Designing a minibinder against endoribonuclease L-PSP

A threonine flanked by two prolines marked the site on our target, endoribonuclease L-PSP from Dacrymycetaceae. Everything said here about structures and binding came from computational prediction, with nothing measured.

Target sequence: MSVKRITVAEAPTPVAPYSHAVAFNGTLYVSGQIPTVGKTGNIVEGGIREQVRESLTNLKVVLDGAGSGIDMVMKCNVYLKDMNDFNDMNDVYGEFFAEHKPARTAVQVARLPRDVMVEIECVAALKA

Starting 64-residue minibinder: MILTRKEAKEIVKKALNDPEFLKEFNEEQISYMKKEAKRGSEEDLEQLLVIIYGIKASEVEVID

Here is the predicted structure of the unmutated complex.
């Protein structure tokens, strides 16, 4: 049984030593998604709502490309620069997860890559 | 597709010298792709081929 590194062509091309996702034994571990736009990886304009939407859109792209999906997510970790953004984050998060509510942790952190306001990672099941 | 490491290296080298391919990426992305191509493990080459052809990871395998 082997660990499989997964690159998703539609997701932003990495600039550091990480995979978009890694699969083992039917479980998919998805790297934290910051709110980059398109393949070039510029940060989306706007505040927390725009950034959460873009991060979750990027997460969905990786999930779909890796043989999983939003409906297969088991756990999300949400990292916020500012916990006062919690309710605005939840509004957008619900657009993706209201139906298939994964387990969740949300915490405030001291700093995020490229000084973004949010980063979201997940663990998902692979579709059979 | 199944490619040898040698075949994959040639395809990747050609793509990383093609301005039409490279225009889709910023300088940091290009620099990192070139670093991975130079290392050239089977997994590095598979990752780059996924990006080059826009295919799924399951559709490519590089063998020694």
């Amino acid at each position: 049984m082997s660990v499989k590194r997964i690159t998703v062509a539609e997701a932003p091309t990495p600039v550091a030593p990480y995979s978009h996702a890694v699969a083992f034994n039917g479980t998919l571990y998805v790297s934290g998604q910051i709110p980059t736009v398109g393949k070039t990886g510029n940060i989306v304009e706007g505040g927390i709502r725009e950034q959460v939407r873009e991060s979750l859109t990027n997460l969905k792209v990786v999930l779909d490309g890796a043989g999983s999906g939003i409906d297969m997510v088991m756990k999300c970790n949400v990292y916020l620069k500012d916990m006062n953004d919690f309710n605005d984050m939840n509004d957008v998060y619900g657009e993706f997860f209201a139906e298939h509510k994964p387990a969740r942790t949300a915490v405030q952190v001291a700093r995020l890559p490229r000084d973004v306001m949010v980063e979201i990672e997940c663990v998902a099941a692979l579709k059979a | 597709m199944i490619l040898t490491r040698k075949e994959a290296k040639e395809i990747v080298k050609k793509a990383l010298n093609d301005p039409e391919f490279l225009k889709e990426f910023n300088e940091e992305q290009i620099s990192y792709m070139k670093k991975e191509a130079k290392r050239g493990s089977e997994e590095d080459l598979e990752q780059l081929l996924v990006i080059i052809y826009g295919i799924k990871a399951s559709e490519v395998e590089v063998i020694d």

That threonine, the target's T13, lay in a loop that continued through V15, A16 and P17. The binder's helix 3 covered this stretch, the loop just before that helix reached the target's K39 and T40, and helix 4 rested on the target's R5, T7 and A9. Each trial edited the running best. Edited residues always belonged to the binder, and the residues they touched to the target.

Trial 1. We began with E24->R + E43->L. E24, in helix 2, grazed T40, while E43, in helix 4, formed a salt bridge with R5. The pair was predicted to be neutral and was not kept. R24 packed on K39, putting like charges together, and L43 packed on R5. New packing may have offset poorer electrostatics.

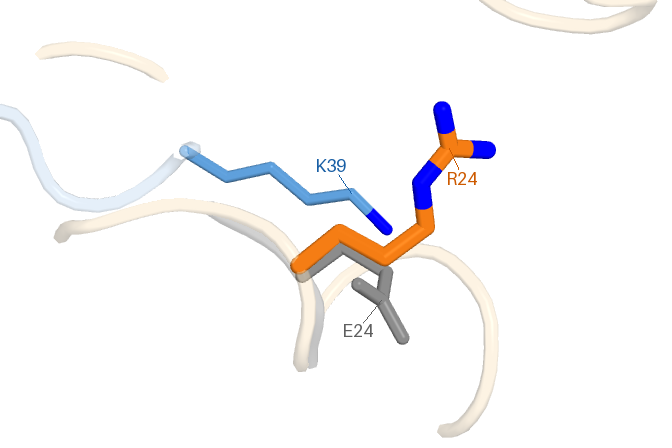
E24->R beside the target's K39, with the old side chain gray, the new one orange and target residues blue. Here and below, any dashes link polar atoms that lie close in one sampled model; the discussion ignores those that don't recur across predictions.

Trial 2. A57->S changed a loop residue in light contact with I6 and T7. It ranked better and became the running best. The serine packed on I6 and hydrogen-bonded to the backbone of T7. Its small hydroxyl probably helped by giving that backbone a partner while adding little bulk.

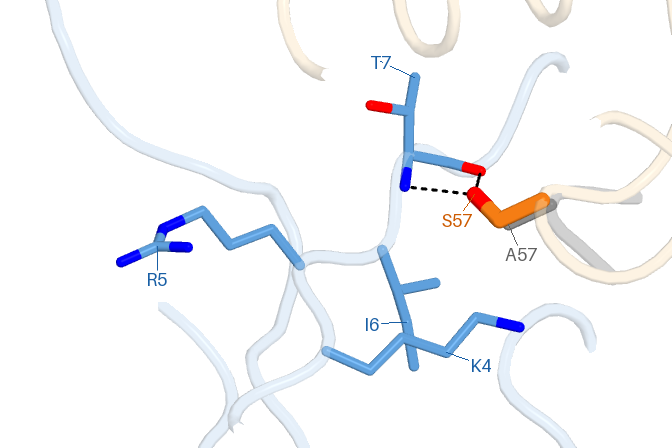
A57->S with the target's K4, R5, I6 and T7.

Trial 3. F25->H + E43->V replaced a loop phenylalanine packed on T13 and K39, along with the glutamate paired with R5. The combination was predicted to be beneficial and was carried forward. H25 both packed on T13 and hydrogen-bonded to it, V43 packed on R5, and the binder's Q47 gained hydrogen bonds to T7 and the backbone of Y18. A polar ring plausibly suited the threonine's hydroxyl, though neither edit could be credited alone.

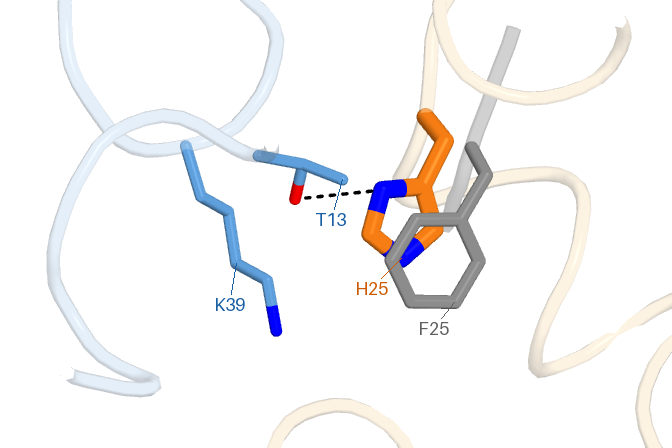
F25->H with the target's T13 and K39.

Trial 4. Next came E24->K + E28->Q + V43->I + V50->T. E24 now formed a salt bridge with K39, E28 in helix 3 lay on V15, V43 on R5, and V50 in helix 4 on T7 and A9. The variant ranked worse and was dropped. Q28 and I43 kept their partners, but K24 only brushed T40 and T50 packed on T7 alone. Losing the salt bridge or some nonpolar packing may have mattered, although the binder's H25 gained contact with K39.

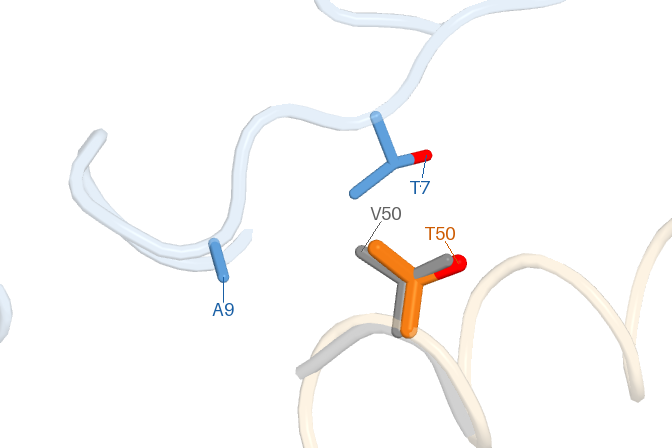
V50->T with the target's T7 and A9.

Trial 5. E28->Q was then tried alone, at the residue resting on V15. It was predicted to be harmless, and the running best stood. Glutamine touched V15 more lightly, suggesting that neither the charge nor close packing mattered much here.

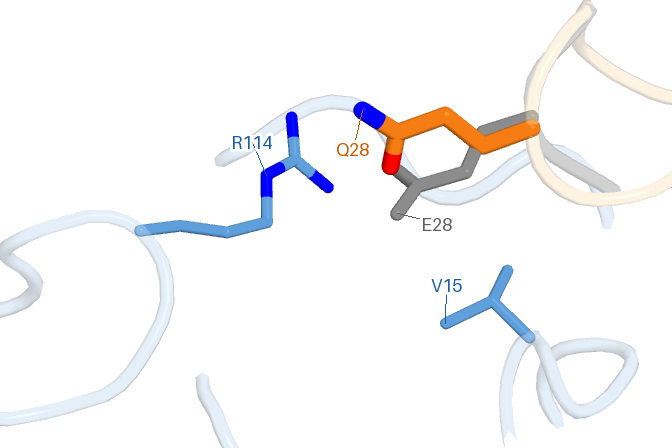
E28->Q with the target's V15 and R114.

Trial 6. I55->V shortened a loop residue that just reached A9. The ranking hardly moved, so isoleucine stayed. Valine made the same faint contact, and the missing carbon had presumably contributed little.

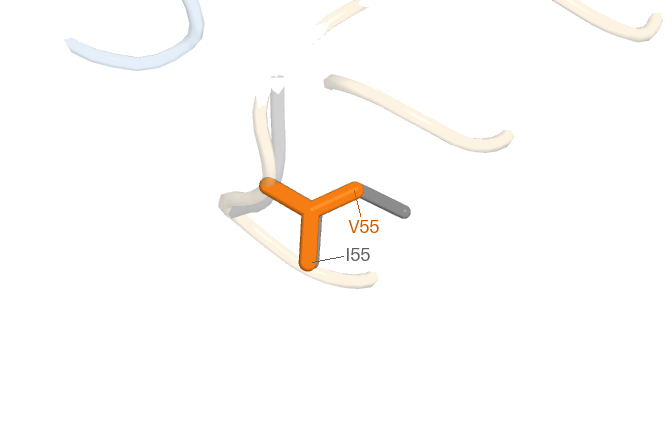
I55->V, with no target residue close enough to be drawn.

Trial 7. This trial combined E28->Q + Y32->F + E36->Q + G54->K. In helix 3, E28 lay on V15, Y32 covered V15, A16 and P17 and hydrogen-bonded to the A16 backbone, and E36 had no lasting partner. G54, in a loop, grazed A9. The set was predicted to be helpful, and all four edits entered the running best. Q28 and F32 kept the packing, without the tyrosine's hydrogen bond, Q36 remained free, and K54 sat near the similarly charged K39. Phenylalanine may have suited the nonpolar patch, but the contacts did not explain the gain.

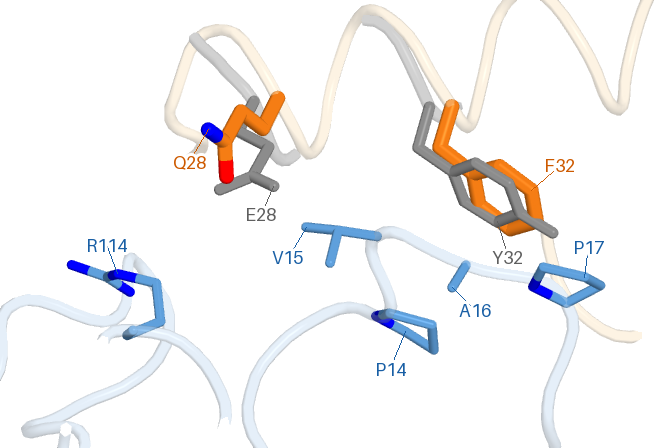
Y32->F + E28->Q with the target's P14, V15, A16, P17 and R114.

Trial 8. Q29->L altered a helix 3 glutamine that hydrogen-bonded to the backbones of T13 and K39 and packed on T13, V15 and T40. This single edit was predicted to be strongly deleterious and was discarded. The binder could no longer be placed reliably on the target. Leucine has no side-chain donor or acceptor, so it probably broke a polar bridge between two target loops.

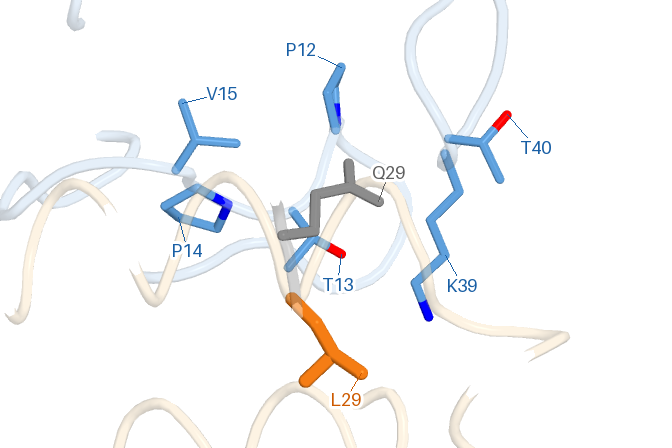
Q29->L, laid onto the earlier design's pose, with the target's T13, V15, K39 and T40.

Trial 9. In E24->V + V43->F + K54->N + S57->G, the old residues respectively grazed K39 and T40, packed on R5, sat near K39, and bonded to the T7 backbone. The result ranked far worse and was set aside. V24 stayed peripheral, N54 packed on A9, and the backbone of the binder's I51 bonded to K39. However, F43 and G57 held no steady contact, and releasing both R5 and the T7 backbone was the likely cost.

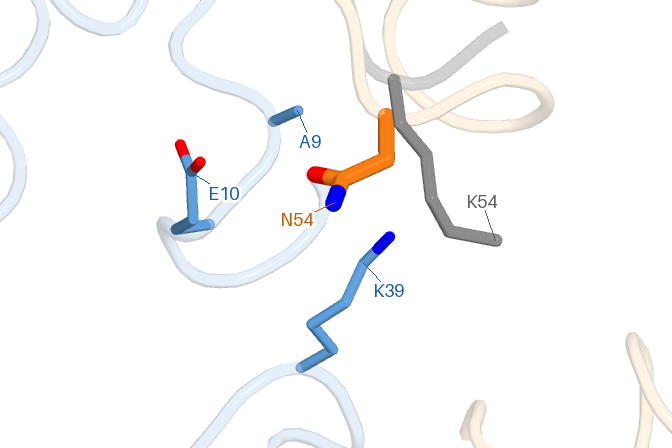
K54->N with the target's A9, E10 and K39.

Trial 10. Q29->M + Q47->L + V50->K + S57->L changed the glutamine bridging T13 and K39, plus three residues touching T7, of which Q47 also bonded to Y18. The prediction was that these edits were very harmful, and none was kept. No dependable binding arrangement emerged. Three hydrogen-bonding side chains had become nonpolar at once, which could account for it.

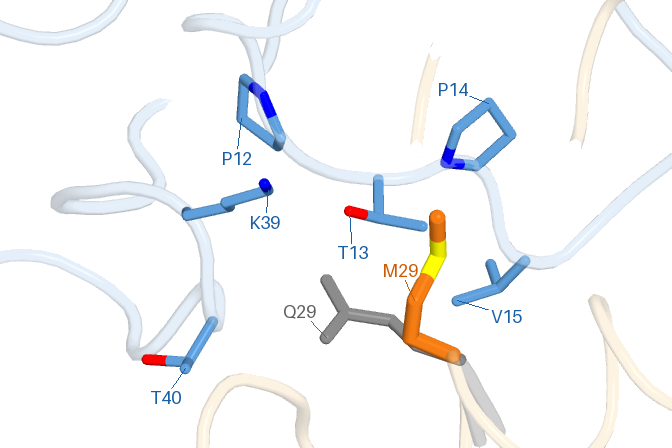
Q29->M, laid onto the earlier design's pose, with the target's T13, V15, K39 and T40.

Trial 11. F32->Y + S57->A restored two starting residues, where F32 covered V15 through P17 and S57 bonded to the T7 backbone. This ranked worse, leaving the running best in place. Y32 covered the same patch, while A57 packed on I6 without a hydrogen bond. Given trial 2, the lost serine hydroxyl probably explained at least part of the decline.

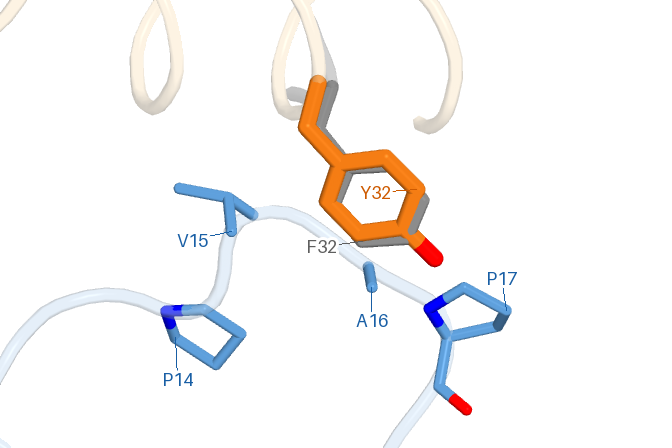
F32->Y with the target's P14, V15, A16 and P17.

Trial 12. E24->W + K54->L changed two residues at the rim, one brushing K39 and T40, the other near K39. They were predicted to be severely deleterious and were dropped. The modelled placement of the binder became uncertain. Such slight original contacts did not explain so large an effect.

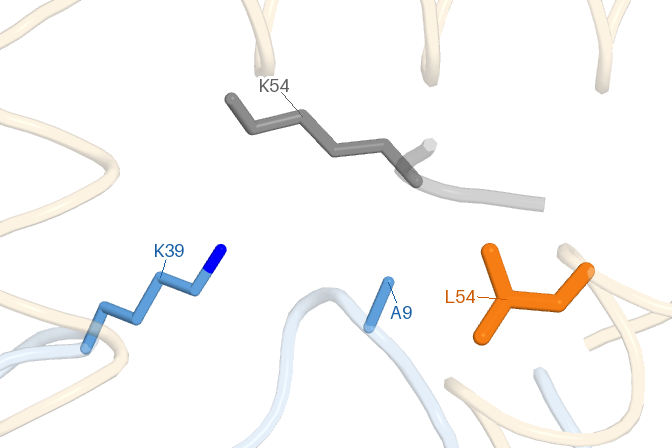
K54->L, laid onto the earlier design's pose, with the target's A9 and K39.

Trial 13. Then came E24->Y + F32->L + I51->L + S57->L. E24 skimmed K39 and T40, F32 covered V15 through P17, I51 in helix 4 packed on T7 and T13, and S57 bonded to T7. The variant ranked much worse and was not adopted. It had no trustworthy docked structure, perhaps because leucines could replace neither the flat ring nor the serine's hydroxyl.

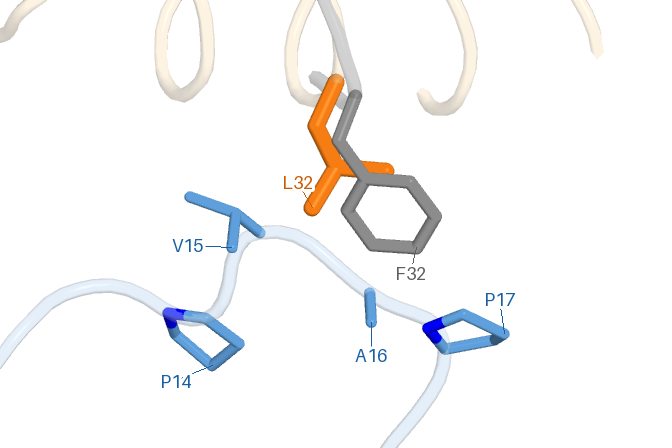
F32->L with the target's P14, V15, A16 and P17.

Trial 14. Q28->Y + I51->M enlarged or lengthened the side chains on V15 and on T7 and T13. The pair was predicted to be harmful and was left behind. Y28 only grazed V15, whereas M51 extended its packing to A9. The looser V15 contact or methionine's flexibility may have outweighed that extra reach.

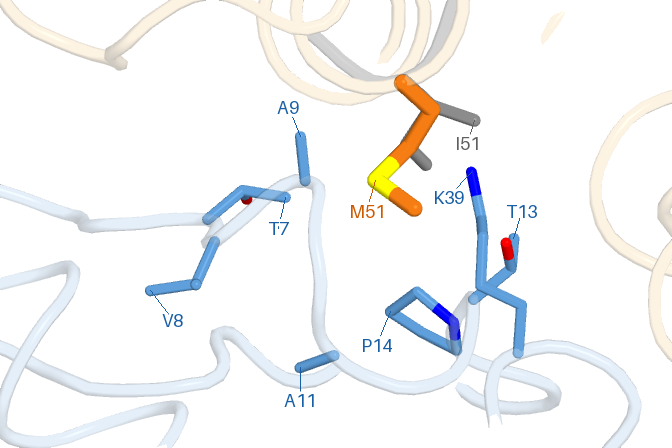
I51->M with the target's T7, A9, T13 and K39.

Trial 15. Q29->E + V43->I + Q47->I + V50->M changed the bridge between T13 and K39, the contact on R5, the bonds to T7 and Y18, and further packing on T7. It ranked far below the running best, which stood. The predictions gave no convincing complex. Glutamate has glutamine's shape but cannot donate a hydrogen bond when charged, a plausible problem alongside the loss of Q47's amide.

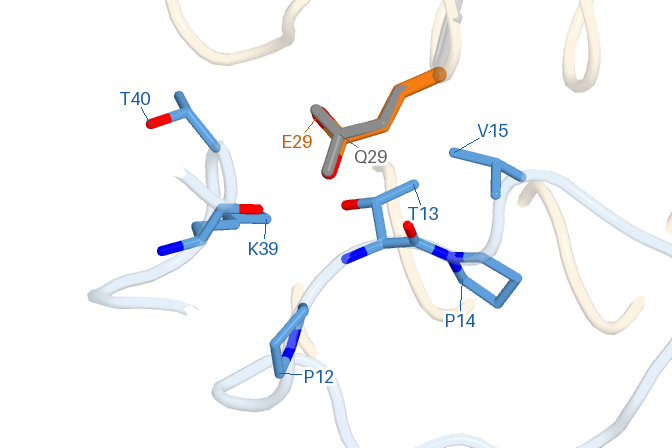
Q29->E, laid onto the earlier design's pose, with the target's T13, V15, K39 and T40.

Trial 16. With Q28->V + Q29->R + K54->R + I55->V, the affected contacts were V15, the T13 and K39 backbones, the K39 side chain, and a light touch on A9. The set was predicted to be highly deleterious and was rejected. V28 still packed on V15, while R54 and V55 stayed marginal. R29 packed on T13 and V15 but bonded to the G38 backbone instead, and the binder's H25 lost T13. Arginine was probably too long for the original bridge.

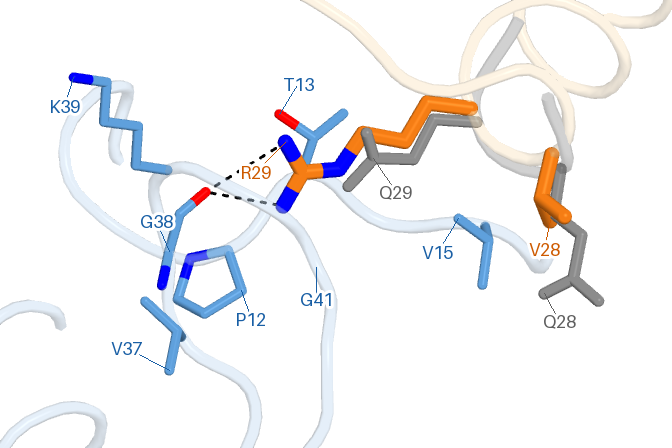
Q29->R + Q28->V with the target's T13, V15, G38 and K39.

Trial 17. V43->D placed an acid where valine packed on R5. It ranked worse, and valine was retained. D43 did form a salt bridge with R5, and the binder's F32 gained P14, but its Q29 lost T40. The ion pair apparently could not repay the lost packing, and aspartate's poor helix propensity may have contributed.

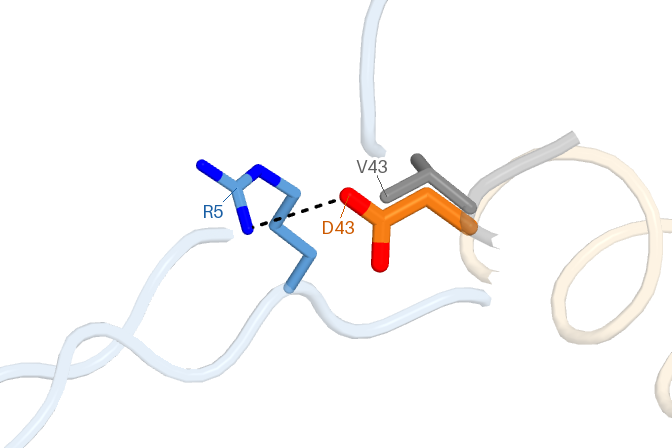
V43->D with the target's R5.

Trial 18. E24->Y + N26->R changed the residue skimming K39 and T40 and a loop asparagine bonded to the T40 backbone. Predicted to be deleterious, the pair was not kept. Y24 merely brushed T40, and the binder's F32 picked up P14. R26 kept the backbone bond and packed on T40, but approached the target's R114, so repulsion may have been responsible.

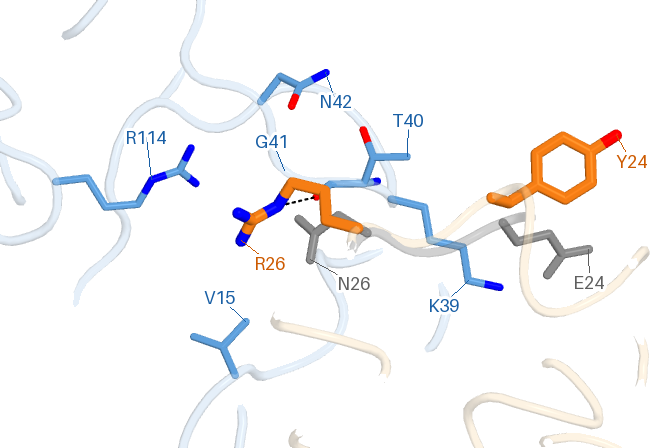
N26->R + E24->Y with the target's K39, T40 and R114.

Trial 19. F32->Y + I51->T added hydroxyls to the ring on V15 through P17 and at the position packed on T7 and T13. This ranked worse and was dropped. Y32 regained its bond to the A16 backbone, but T51 scarcely reached either target threonine. The smaller side chain likely left that surface poorly covered.

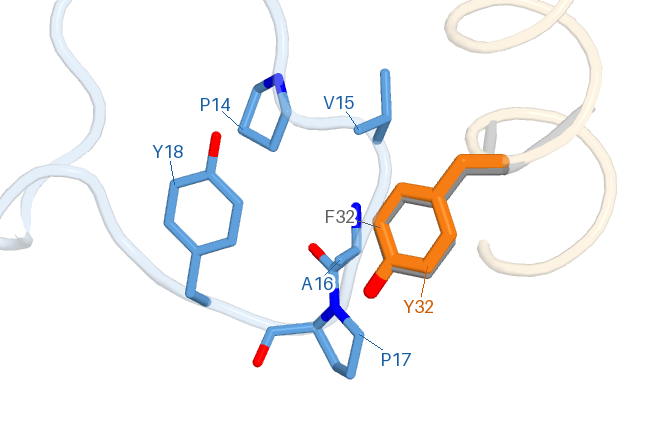
F32->Y with the target's V15, A16, P17 and Y18.

The overall best was the design from trial 7, carrying F25->H + E28->Q + Y32->F + E36->Q + E43->V + G54->K + A57->S. It ranked far better than the start, with a confidently predicted interface.

Final sequence: MILTRKEAKEIVKKALNDPEFLKEHNEQQISFMKKQAKRGSEVDLEQLLVIIYKIKSSEVEVID

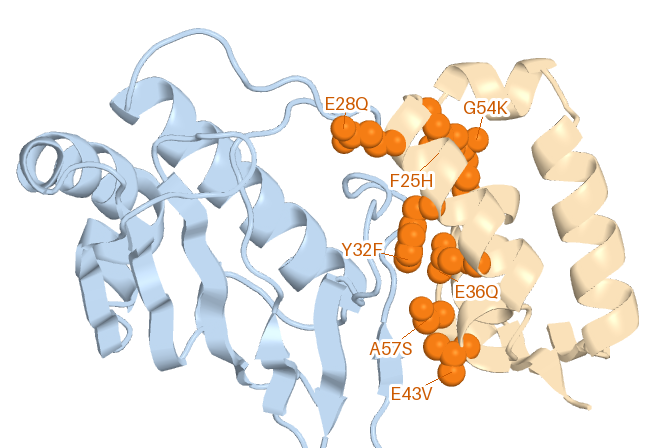
The final complex, with the target pale blue, the binder pale orange and side chains that differ from the start as orange spheres.

The predictions favored a binder that gave this target's loop backbones well-placed polar partners. Binder Q29, bridging the target's T13 and K39, had the clearest support, followed by S57 on the T7 backbone. H25 on T13, N26 on T40, and Q47 on T7 and Y18 completed the network, though none was tested alone. Around it, the predictions favored an aromatic ring at binder position 32 over V15 through P17, valine at 43 against R5, and branched nonpolar residues at 50 and 51 on T7. Binder positions 28 and 55 tolerated conservative changes. They argued against replacing Q29 or putting aspartate at 43 and, less firmly, against removing the hydroxyl at 57, shrinking 51, placing large aromatics at 24, or bringing positive charge near the target's R114.